The target was a DUF721 domain-containing protein from Barnesiella, and the sequence used may cover just one domain of it. The site was mostly helical, with a mix of hydrophobic, polar and charged side chains and a few loop residues.

Target sequence: MQRKETQSIGDILDEILQTQKLDIGLDGARARQAWQETMGEVVAQYTEQLSYEKGTLIVTLTSAILRNELFMCRSQIIQKLNDKIGRQTIQNIIFK

The binder was a nanobody (VHH) that started as: QVQLQESGGGLVQAGGSLRLSCAASGSISNIILIGWYRQAPGKEREQVAGIMDSGFTFYADSVKGRFTISRDNDTVYLQMNSLKPEDTAVYYCAARVPDRRRPGGVEDYWGQGTQVTVSS

Computed backbone of the complex, before any changes:
Amino acid sequence: MQRKETQSIGDILDEILQTQKLDIGLDGARARQAWQETMGEVVAQYTEQLSYEKGTLIVTLTSAILRNELFMCRSQIIQKLNDKIGRQTIQNIIFK
Amino acid sequence: QVQLQESGGGLVQAGGSLRLSCAASGSISNIILIGWYRQAPGKEREQVAGIMDSGFTFYADSVKGRFTISRDNDTVYLQMNSLKPEDTAVYYCAARVPDRRRPGGVEDYWGQGTQVTVSS
């Protein structure tokens, strides 16, 4: 049990690091969930792989037609996904 | 098979409005998205607006705030307000549907086009 009056720079740094690790882990799950909810069931069937890394959502689609269509509205997709998440989790999308 | 028929084009003065309709028939239950595209003389065909099966809509930057896409059952509409001469083009409706012959593939269907002419 940690004493109430004992607080060090190391304790503060450890808490910040743990919070950052947790946020990073949750951001990936939140981004994947937002994609499924925003784009719908049919588009999800065409999403071969979905990964999230450091603000970038990487989307692999099975159709070049859909890839081109979604690329052209990329900024509107980012805005909608972040609105769904409730924070600025996604800064960029790469379509493959 | 999906068939698309555009209507609502015509001649209008700058600042005016038109409403385009795209009537879809056939096997339309699995449409991934329906969009409006346009091609002006001497230019490439460009995306104008689209609506996905989820209800998500999107617009080209050049028409945002002026055009609104909507869907009512088997008909997709494009309400075009504050029209400019540079909006003059043939407007096409297109539907993207699953390709039954190729899993994970997409097949597209296009209408014949409807002319929109905006005079100054």

All structures and outcomes here were computed, so they reflect predicted interface quality and not measured affinity. Each trial was made on the best design so far, called the parent, and compared with it.

## Trial 1: Position 106

With tryptophan in place of Val106, the binder was predicted to bind far worse. In the parent, this CDR3 valine nestled against the target's Tyr46, Ser63, Ile65 and Leu66. The variant could not be placed reliably on the target, perhaps because the indole was too large for that space. Valine stayed.

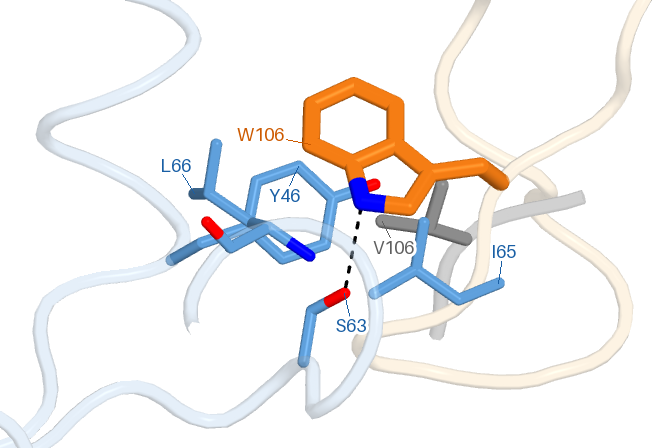
Tryptophan (orange) in place of Val106 (gray), with target Tyr46, Ser63, Ile65 and Leu66 in blue. These views use one predicted model apiece and draw its polar contacts as dashes; the description keeps to bonds found in a majority of the models.

## Trial 2: Positions 105 and 106

For tyrosine in place of Gly105 and threonine in place of Val106, the predicted call was far worse. The glycine's backbone had hydrogen-bonded to target Tyr46, and the variant gave no dependable binding geometry. Either the added bulk at 105 or a hydroxyl in valine's largely hydrophobic surroundings could have been responsible. Neither was kept.

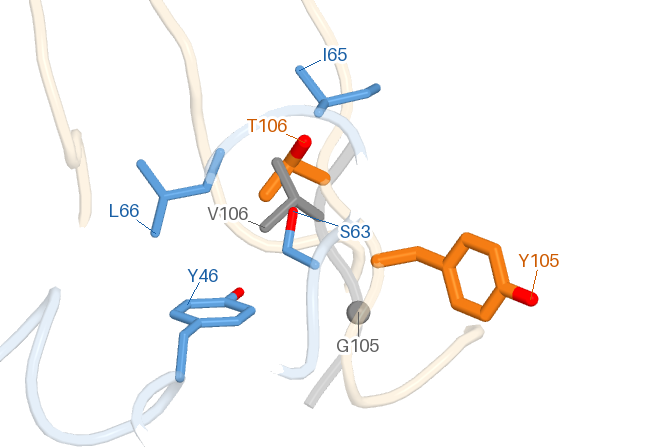
Tyrosine and threonine in place of Gly105 and Val106, with target Tyr46, Ser63, Ile65 and Leu66.

## Trial 3: Position 104

One would expect the variant with asparagine in place of Gly104 to bind about as tightly as the parent. A backbone hydrogen bond to target Thr62 gave way to packing against Tyr46 and Thr62, apparently an even trade. The parent was retained.

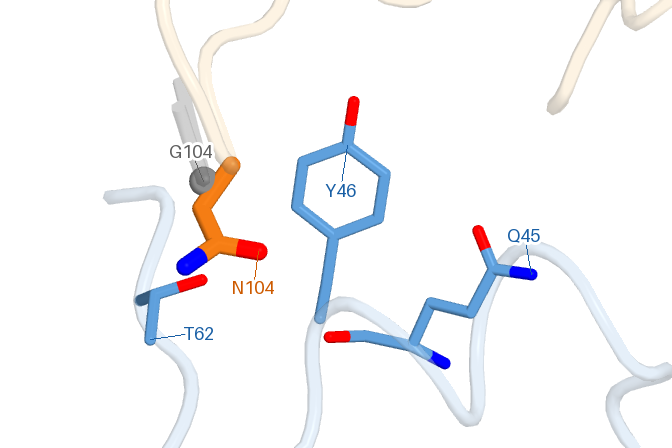
Asparagine in place of Gly104, with target Gln45, Tyr46 and Thr62.

## Trial 4: Positions 52 and 102

The predicted interface with phenylalanine in place of Met52 and valine in place of Arg102 was better than the parent's. In CDR2, Phe52 kept methionine's contacts with target Met39 and Leu70 and added Val43, while the binder's Phe56 also reached Met39. Position 102 had no consistent target contact before or after. Fuller hydrophobic packing by the ring seemed the likelier explanation, though the mutations were not tested separately. Both were carried forward.

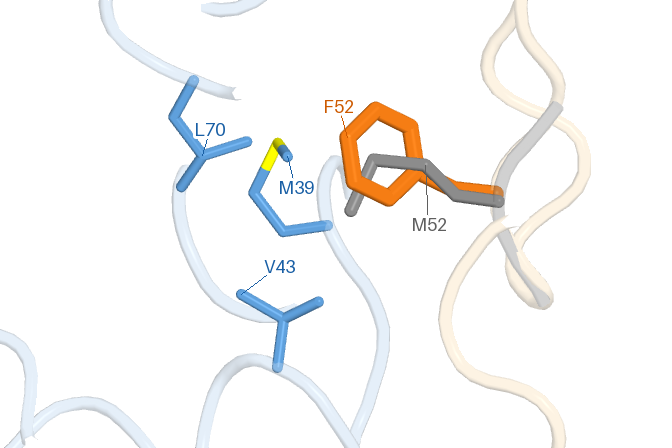
Phenylalanine in place of Met52, with target Met39, Val43 and Leu70.

## Trial 5: Positions 56 and 58

With glutamate in place of Phe56 and leucine in place of Phe58, predicted binding ended up far worse. Phe56 had spanned target Thr38, Met39, Gln76, Ile77 and Lys80, whereas glutamate packed only on Thr38 and formed a salt bridge with Lys80. Leu58 kept target Cys73 and added Gln76 and Lys80, but the binder's Gln47 lost its hydrogen bond to target Glu69. The new contacts probably could not replace the aromatic packing, and the pair was dropped.

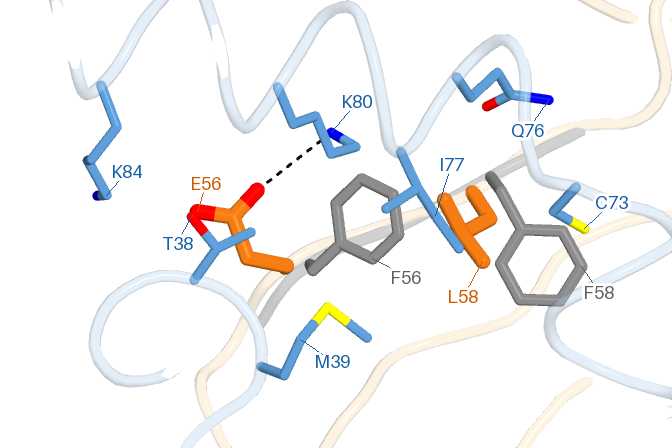
Glutamate and leucine in place of Phe56 and Phe58, with target residues including Thr38, Cys73, Gln76 and Lys80.

## Trial 6: Positions 96 and 104

Asparagine in place of both Arg96 and Gly104 drew a prediction of better binding. Arg96 had packed on target Ile65 and formed a salt bridge with Glu69, while Asn96 only grazed that area. Asn104 again traded a backbone hydrogen bond for packing on target Tyr46 and Thr62, and the binder's Phe58 gained contact with target Gln76.

Since Asn104 alone had been neutral in an earlier parent, the gain may have come from position 96 or from the combination. The contacts did not explain why giving up a salt bridge would help. Both mutations joined the parent.

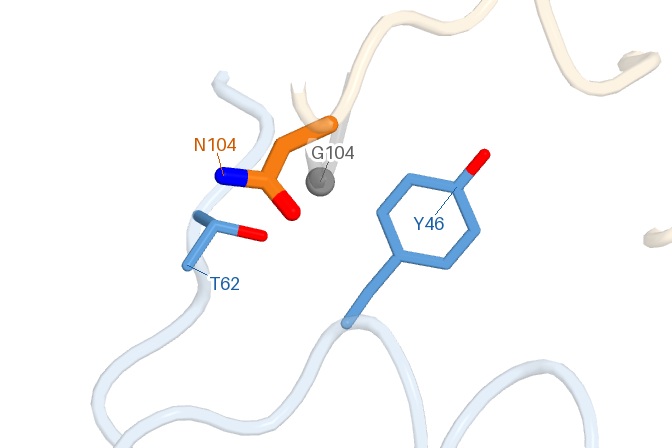
Asparagine in place of Gly104, with target Tyr46 and Thr62.

## Trial 7: Positions 32 and 54

With leucine in place of Ile32 and alanine in place of Ser54, one would expect far weaker binding than the parent's. In CDR1, Leu32 still touched target Val42 and Tyr46 but exchanged Leu66 for Val43. Alanine lacked the hydroxyl that had hydrogen-bonded to the backbone of target Thr38, and it scarcely reached Met39, where serine had packed. Either change could have mattered, and both were discarded.

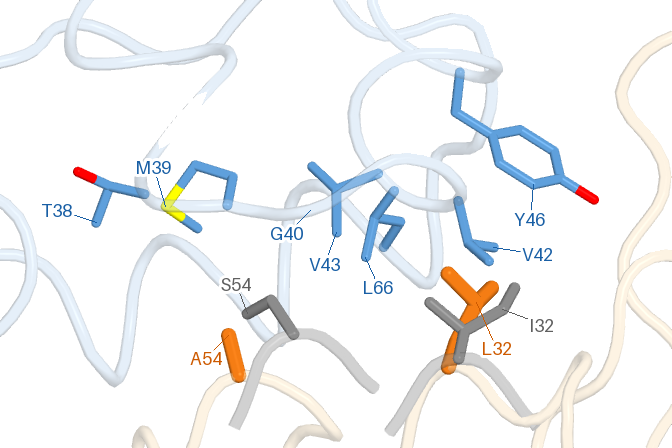
Leucine and alanine in place of Ile32 and Ser54, with target residues including Thr38, Met39, Val42, Tyr46 and Leu66.

## Trial 8: Positions 58 and 59

The modelled interface with leucine in place of Phe58 and histidine in place of Tyr59 was far worse than the parent's. Leu58 still lay against target Cys73 and Gln76, and His59 preserved the backbone hydrogen bond to Gln76. Nearby, the binder's Ser54 lost contact with target Met39, as did its Phe56 with Gln76. These modest shifts did not readily explain so large a drop. The parent stood.

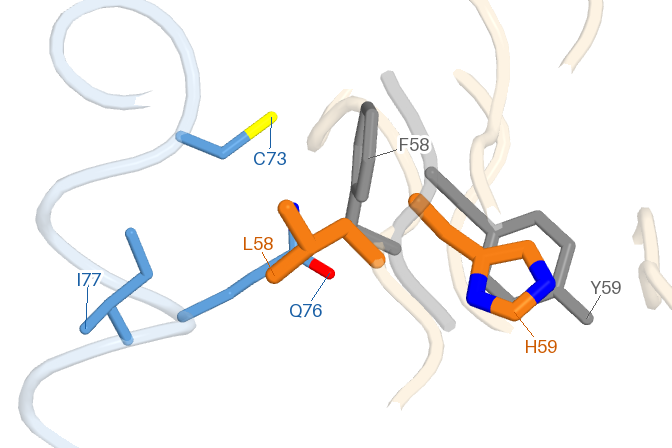
Leucine and histidine in place of Phe58 and Tyr59, with target Cys73, Gln76 and Ile77.

## Trial 9: Position 105

As for glutamate in place of Gly105, the binder was predicted to bind about as well as before. Glu105 kept the backbone hydrogen bond to target Tyr46 and added hydrogen bonds to Ser63 and the backbone of Ala64. However, the binder's Ile32 came off target Leu66, and its Asn104 came off Tyr46. Those losses, or the cost of desolvating a carboxylate, may have cancelled the gains. Glycine stayed.

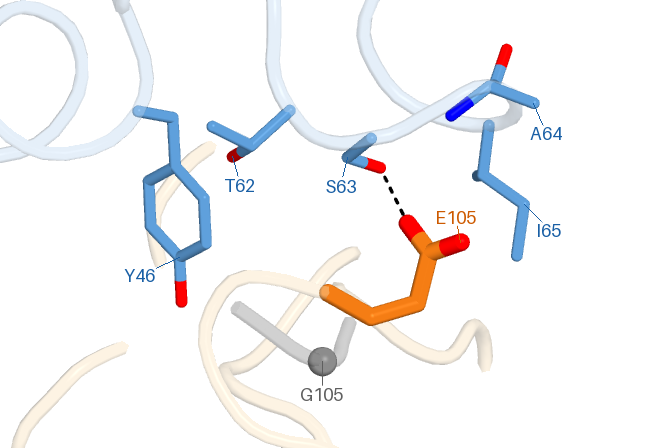
Glutamate in place of Gly105, with target residues including Tyr46, Ser63 and Ala64.

## Trial 10: Positions 104 and 106

For glycine in place of Asn104 and leucine in place of Val106, the computed call was far worse. Gly104 returned to its backbone hydrogen bond with target Thr62, and leucine touched the same residues as valine, although the binder's Ile32 lost target Leu66. Glycine and asparagine had earlier been interchangeable, so a poor fit of the longer leucine was plausible but unproven. Neither mutation was kept.

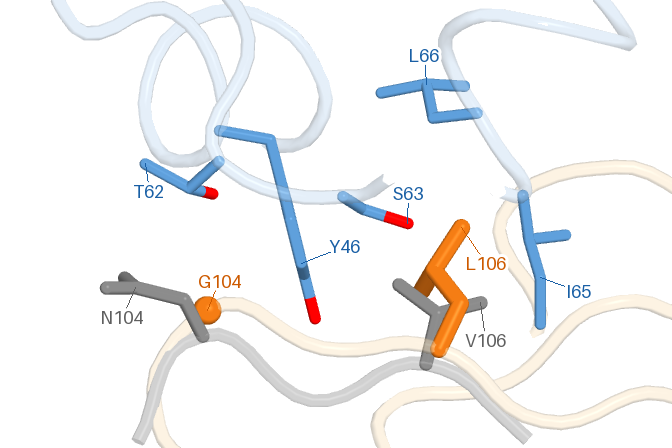
Glycine and leucine in place of Asn104 and Val106, with target Tyr46, Thr62, Ser63, Ile65 and Leu66.

## Trial 11: Positions 104 and 105

One would expect isoleucine in place of Asn104, together with serine in place of Gly105, to weaken binding. Ile104 packed on target Thr62 and hydrogen-bonded to it through its backbone, but lost Tyr46. Ser105 kept the backbone bond to Tyr46. The binder's Pro98 and Pro103 picked up contacts with that tyrosine while its Ile32 lost target Leu66, suggesting a rearrangement that did not pay off. The parent was unchanged.

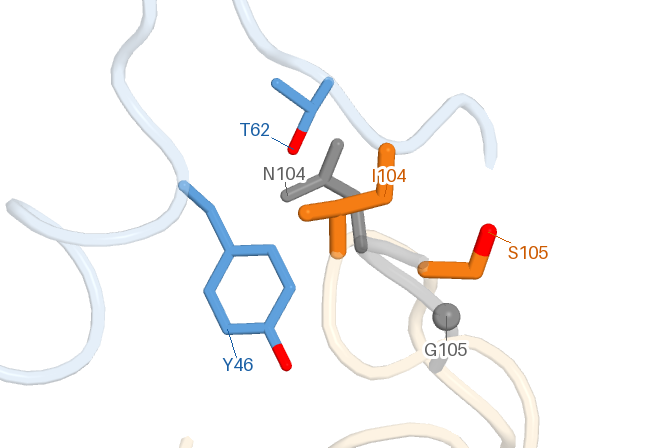
Isoleucine and serine in place of Asn104 and Gly105, with target Tyr46 and Thr62.

## Trial 12: Positions 56 and 104

The predicted interface with tyrosine in place of Phe56 and valine in place of Asn104 fell far below the parent's. No trustworthy complex emerged, so new contacts could not be assigned. A hydroxyl may have fitted badly where Phe56 lay against target Met39 and Ile77, or a beta-branched valine may have strained CDR3. Both were dropped.

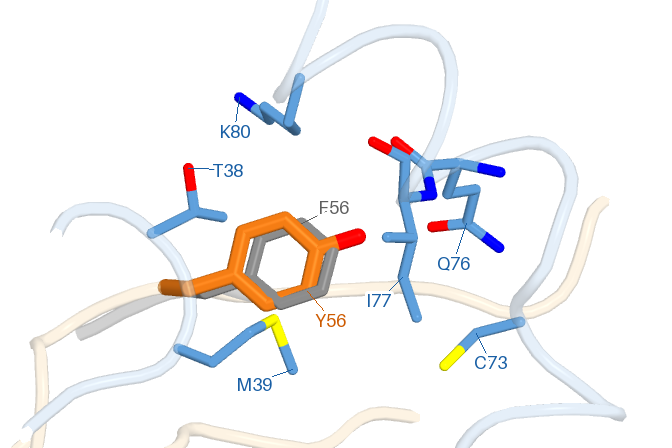
Tyrosine in place of Phe56, with target residues including Thr38, Met39, Gln76, Ile77 and Lys80.

## Trial 13: Position 52

With isoleucine in place of Phe52, predicted binding ended up worse. In this parent the ring reached target Met39, Val43, Leu70 and Cys73, and isoleucine held on to Met39 alone. The binder's Leu33 and Phe56 also lost packing on target Glu69 and Met39, respectively. The smaller, branched side chain probably left this hydrophobic patch underfilled, and it was not kept.

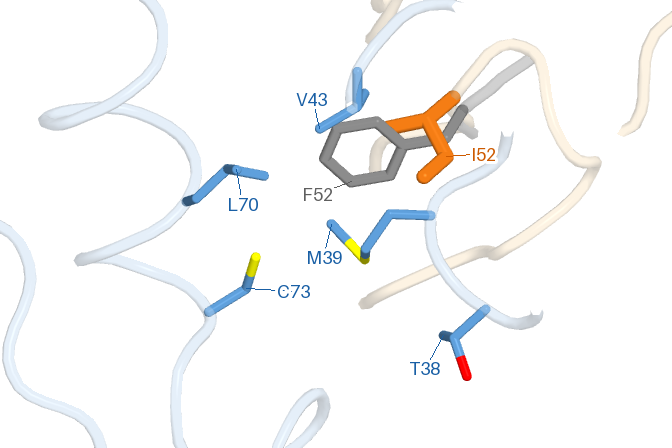
Isoleucine in place of Phe52, with target Thr38, Met39, Val43, Leu70 and Cys73.

## Trial 14: Position 33

For tyrosine in place of Leu33, the predicted call was worse. Both side chains rested on target Glu69, but with tyrosine the binder's Ile32 and Val106 lost target Leu66, and its Phe52 lost Val43. The bulkier residue may have held its neighbours away from their hydrophobic partners. Leucine stayed.

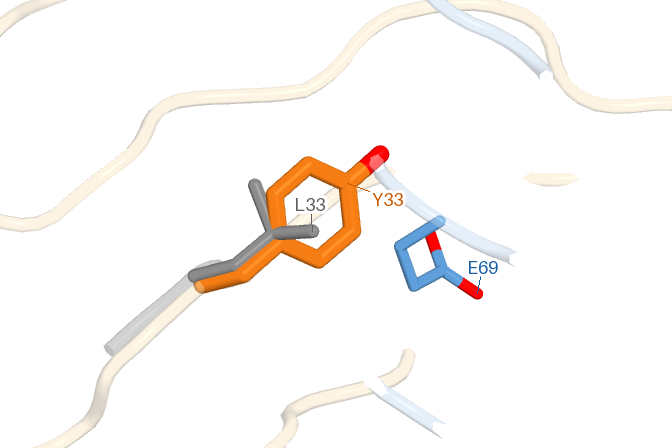
Tyrosine in place of Leu33, with target Glu69.

## Trial 15: Position 104

One would expect the variant with only isoleucine in place of Asn104 to bind far more weakly than the parent. It kept contact with target Thr62 but lost Tyr46. That seemed too little to explain the drop, since glycine had managed without that contact. Possibly the loop needed a backbone shape that glycine and asparagine adopt more easily than beta-branched residues. The milder loss in trial 11 suggested that Ser105 had partly cushioned the change. Asparagine was retained.

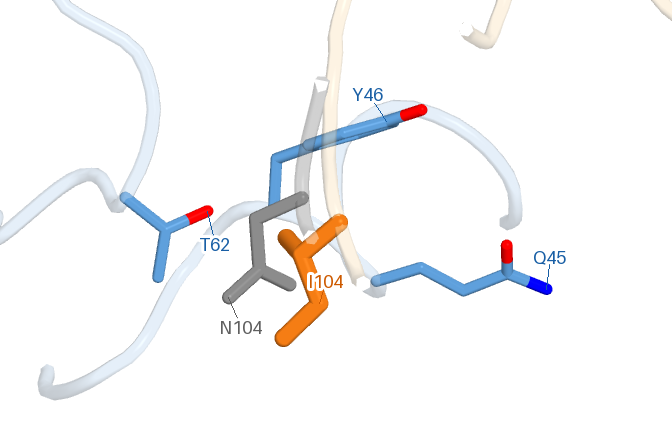
Isoleucine in place of Asn104, with target Gln45, Tyr46 and Thr62.

## Trial 16: Positions 105 and 106

The computed interface with isoleucine in place of Gly105 and tyrosine in place of Val106 was far worse than the parent's. The original pair had sat against target Tyr46, Ser63, Ile65 and Leu66, but the variant found no convincing placement. Crowding at 106 would agree with the tryptophan result, although Ile105 could also have contributed. Both were discarded.

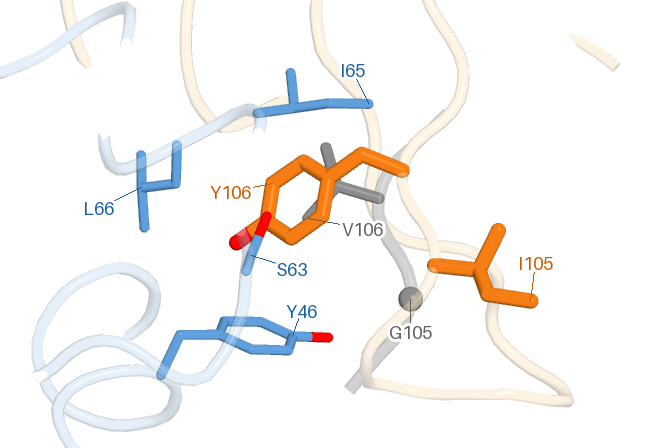
Isoleucine and tyrosine in place of Gly105 and Val106, with target Tyr46, Ser63, Ile65 and Leu66.

## Trial 17: Positions 52 and 59

With valine in place of Phe52 and aspartate in place of Tyr59, the binder was predicted to bind far worse. Val52 touched target Met39 and Val43 but no longer Leu70 or Cys73, while Asp59 kept the backbone hydrogen bond to Gln76. Underfilling at 52 was again plausible, though replacing an aromatic ring with a charge at 59 may have added to the loss. The parent stood.

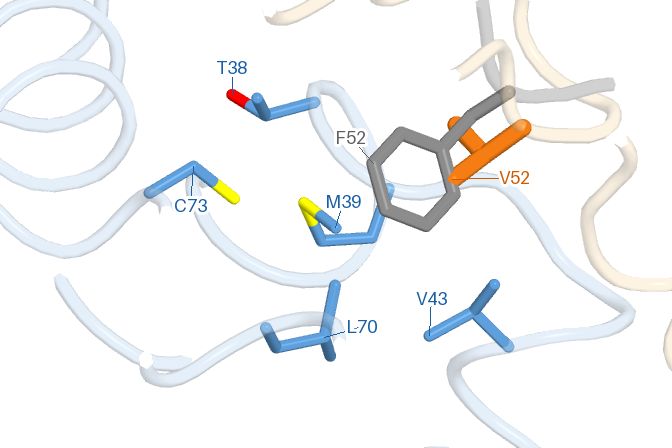
Valine in place of Phe52, with target Thr38, Met39, Val43, Leu70 and Cys73.

## Trial 18: Position 52

Tryptophan in place of Phe52 drew a prediction of better binding. The indole kept the contacts with target Met39, Val43, Leu70 and Cys73 and extended to Glu69. Its broader face probably covered the patch more completely, and the mutation was carried forward.

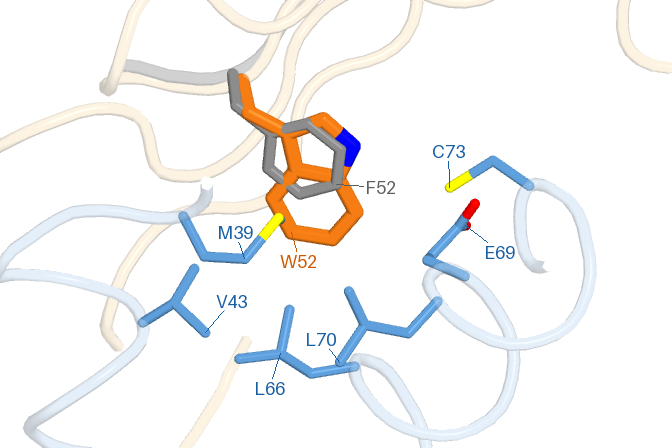
Tryptophan in place of Phe52, with target Met39, Val43, Leu66, Glu69, Leu70 and Cys73.

## The final design and what the predictions favored

The best design came from trial 18. It had tryptophan in place of Met52, valine in place of Arg102, and asparagine in place of both Arg96 and Gly104. Its interface was modelled with confidence, and it was predicted to bind far better than the starting nanobody.

Final sequence: QVQLQESGGGLVQAGGSLRLSCAASGSISNIILIGWYRQAPGKEREQVAGIWDSGFTFYADSVKGRFTISRDNDTVYLQMNSLKPEDTAVYYCAANVPDRRVPNGVEDYWGQGTQVTVSS

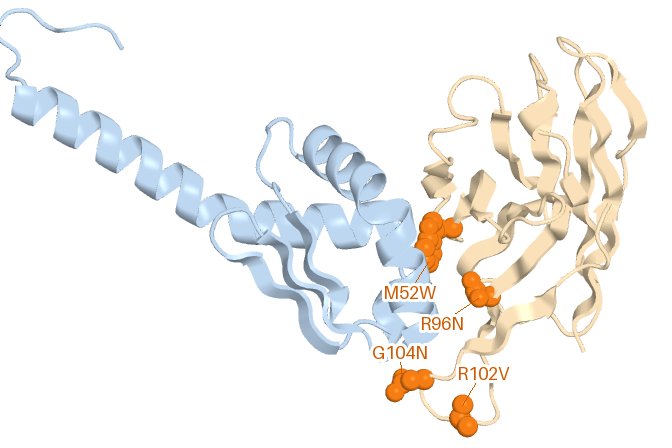
The final complex, with the target pale blue, the binder pale orange and the side chains that differ from the start as orange spheres.

The clearest predicted preference was for a large aromatic residue at binder position 52, facing target Met39, Val43, Leu70 and Cys73. In single mutations, tryptophan beat phenylalanine, which beat isoleucine. The predictions also favored keeping the binder's Ile32, Phe56 and Phe58 for packing, Ser54 for its hydrogen bond, and Tyr59, although these were changed only in pairs. Around target Glu69, the binder's Leu33 did better than tyrosine, its framework Tyr37 and Gln47 supplied hydrogen bonds but were never mutated, and the salt bridge from Arg96 was dispensable.

In CDR3, the predictions favored a compact hydrophobic valine at 106 against target Tyr46, Ile65 and Leu66, as every variant that replaced it fared far worse. Position 105 bonded through its backbone and accepted glycine or glutamate, while 104 suited asparagine or, in an earlier parent, glycine. The things to avoid, on these predictions, were smaller branched side chains at 52, extra bulk at 33 or 106, beta-branching at 104, and giving up the aromatic packing of CDR2.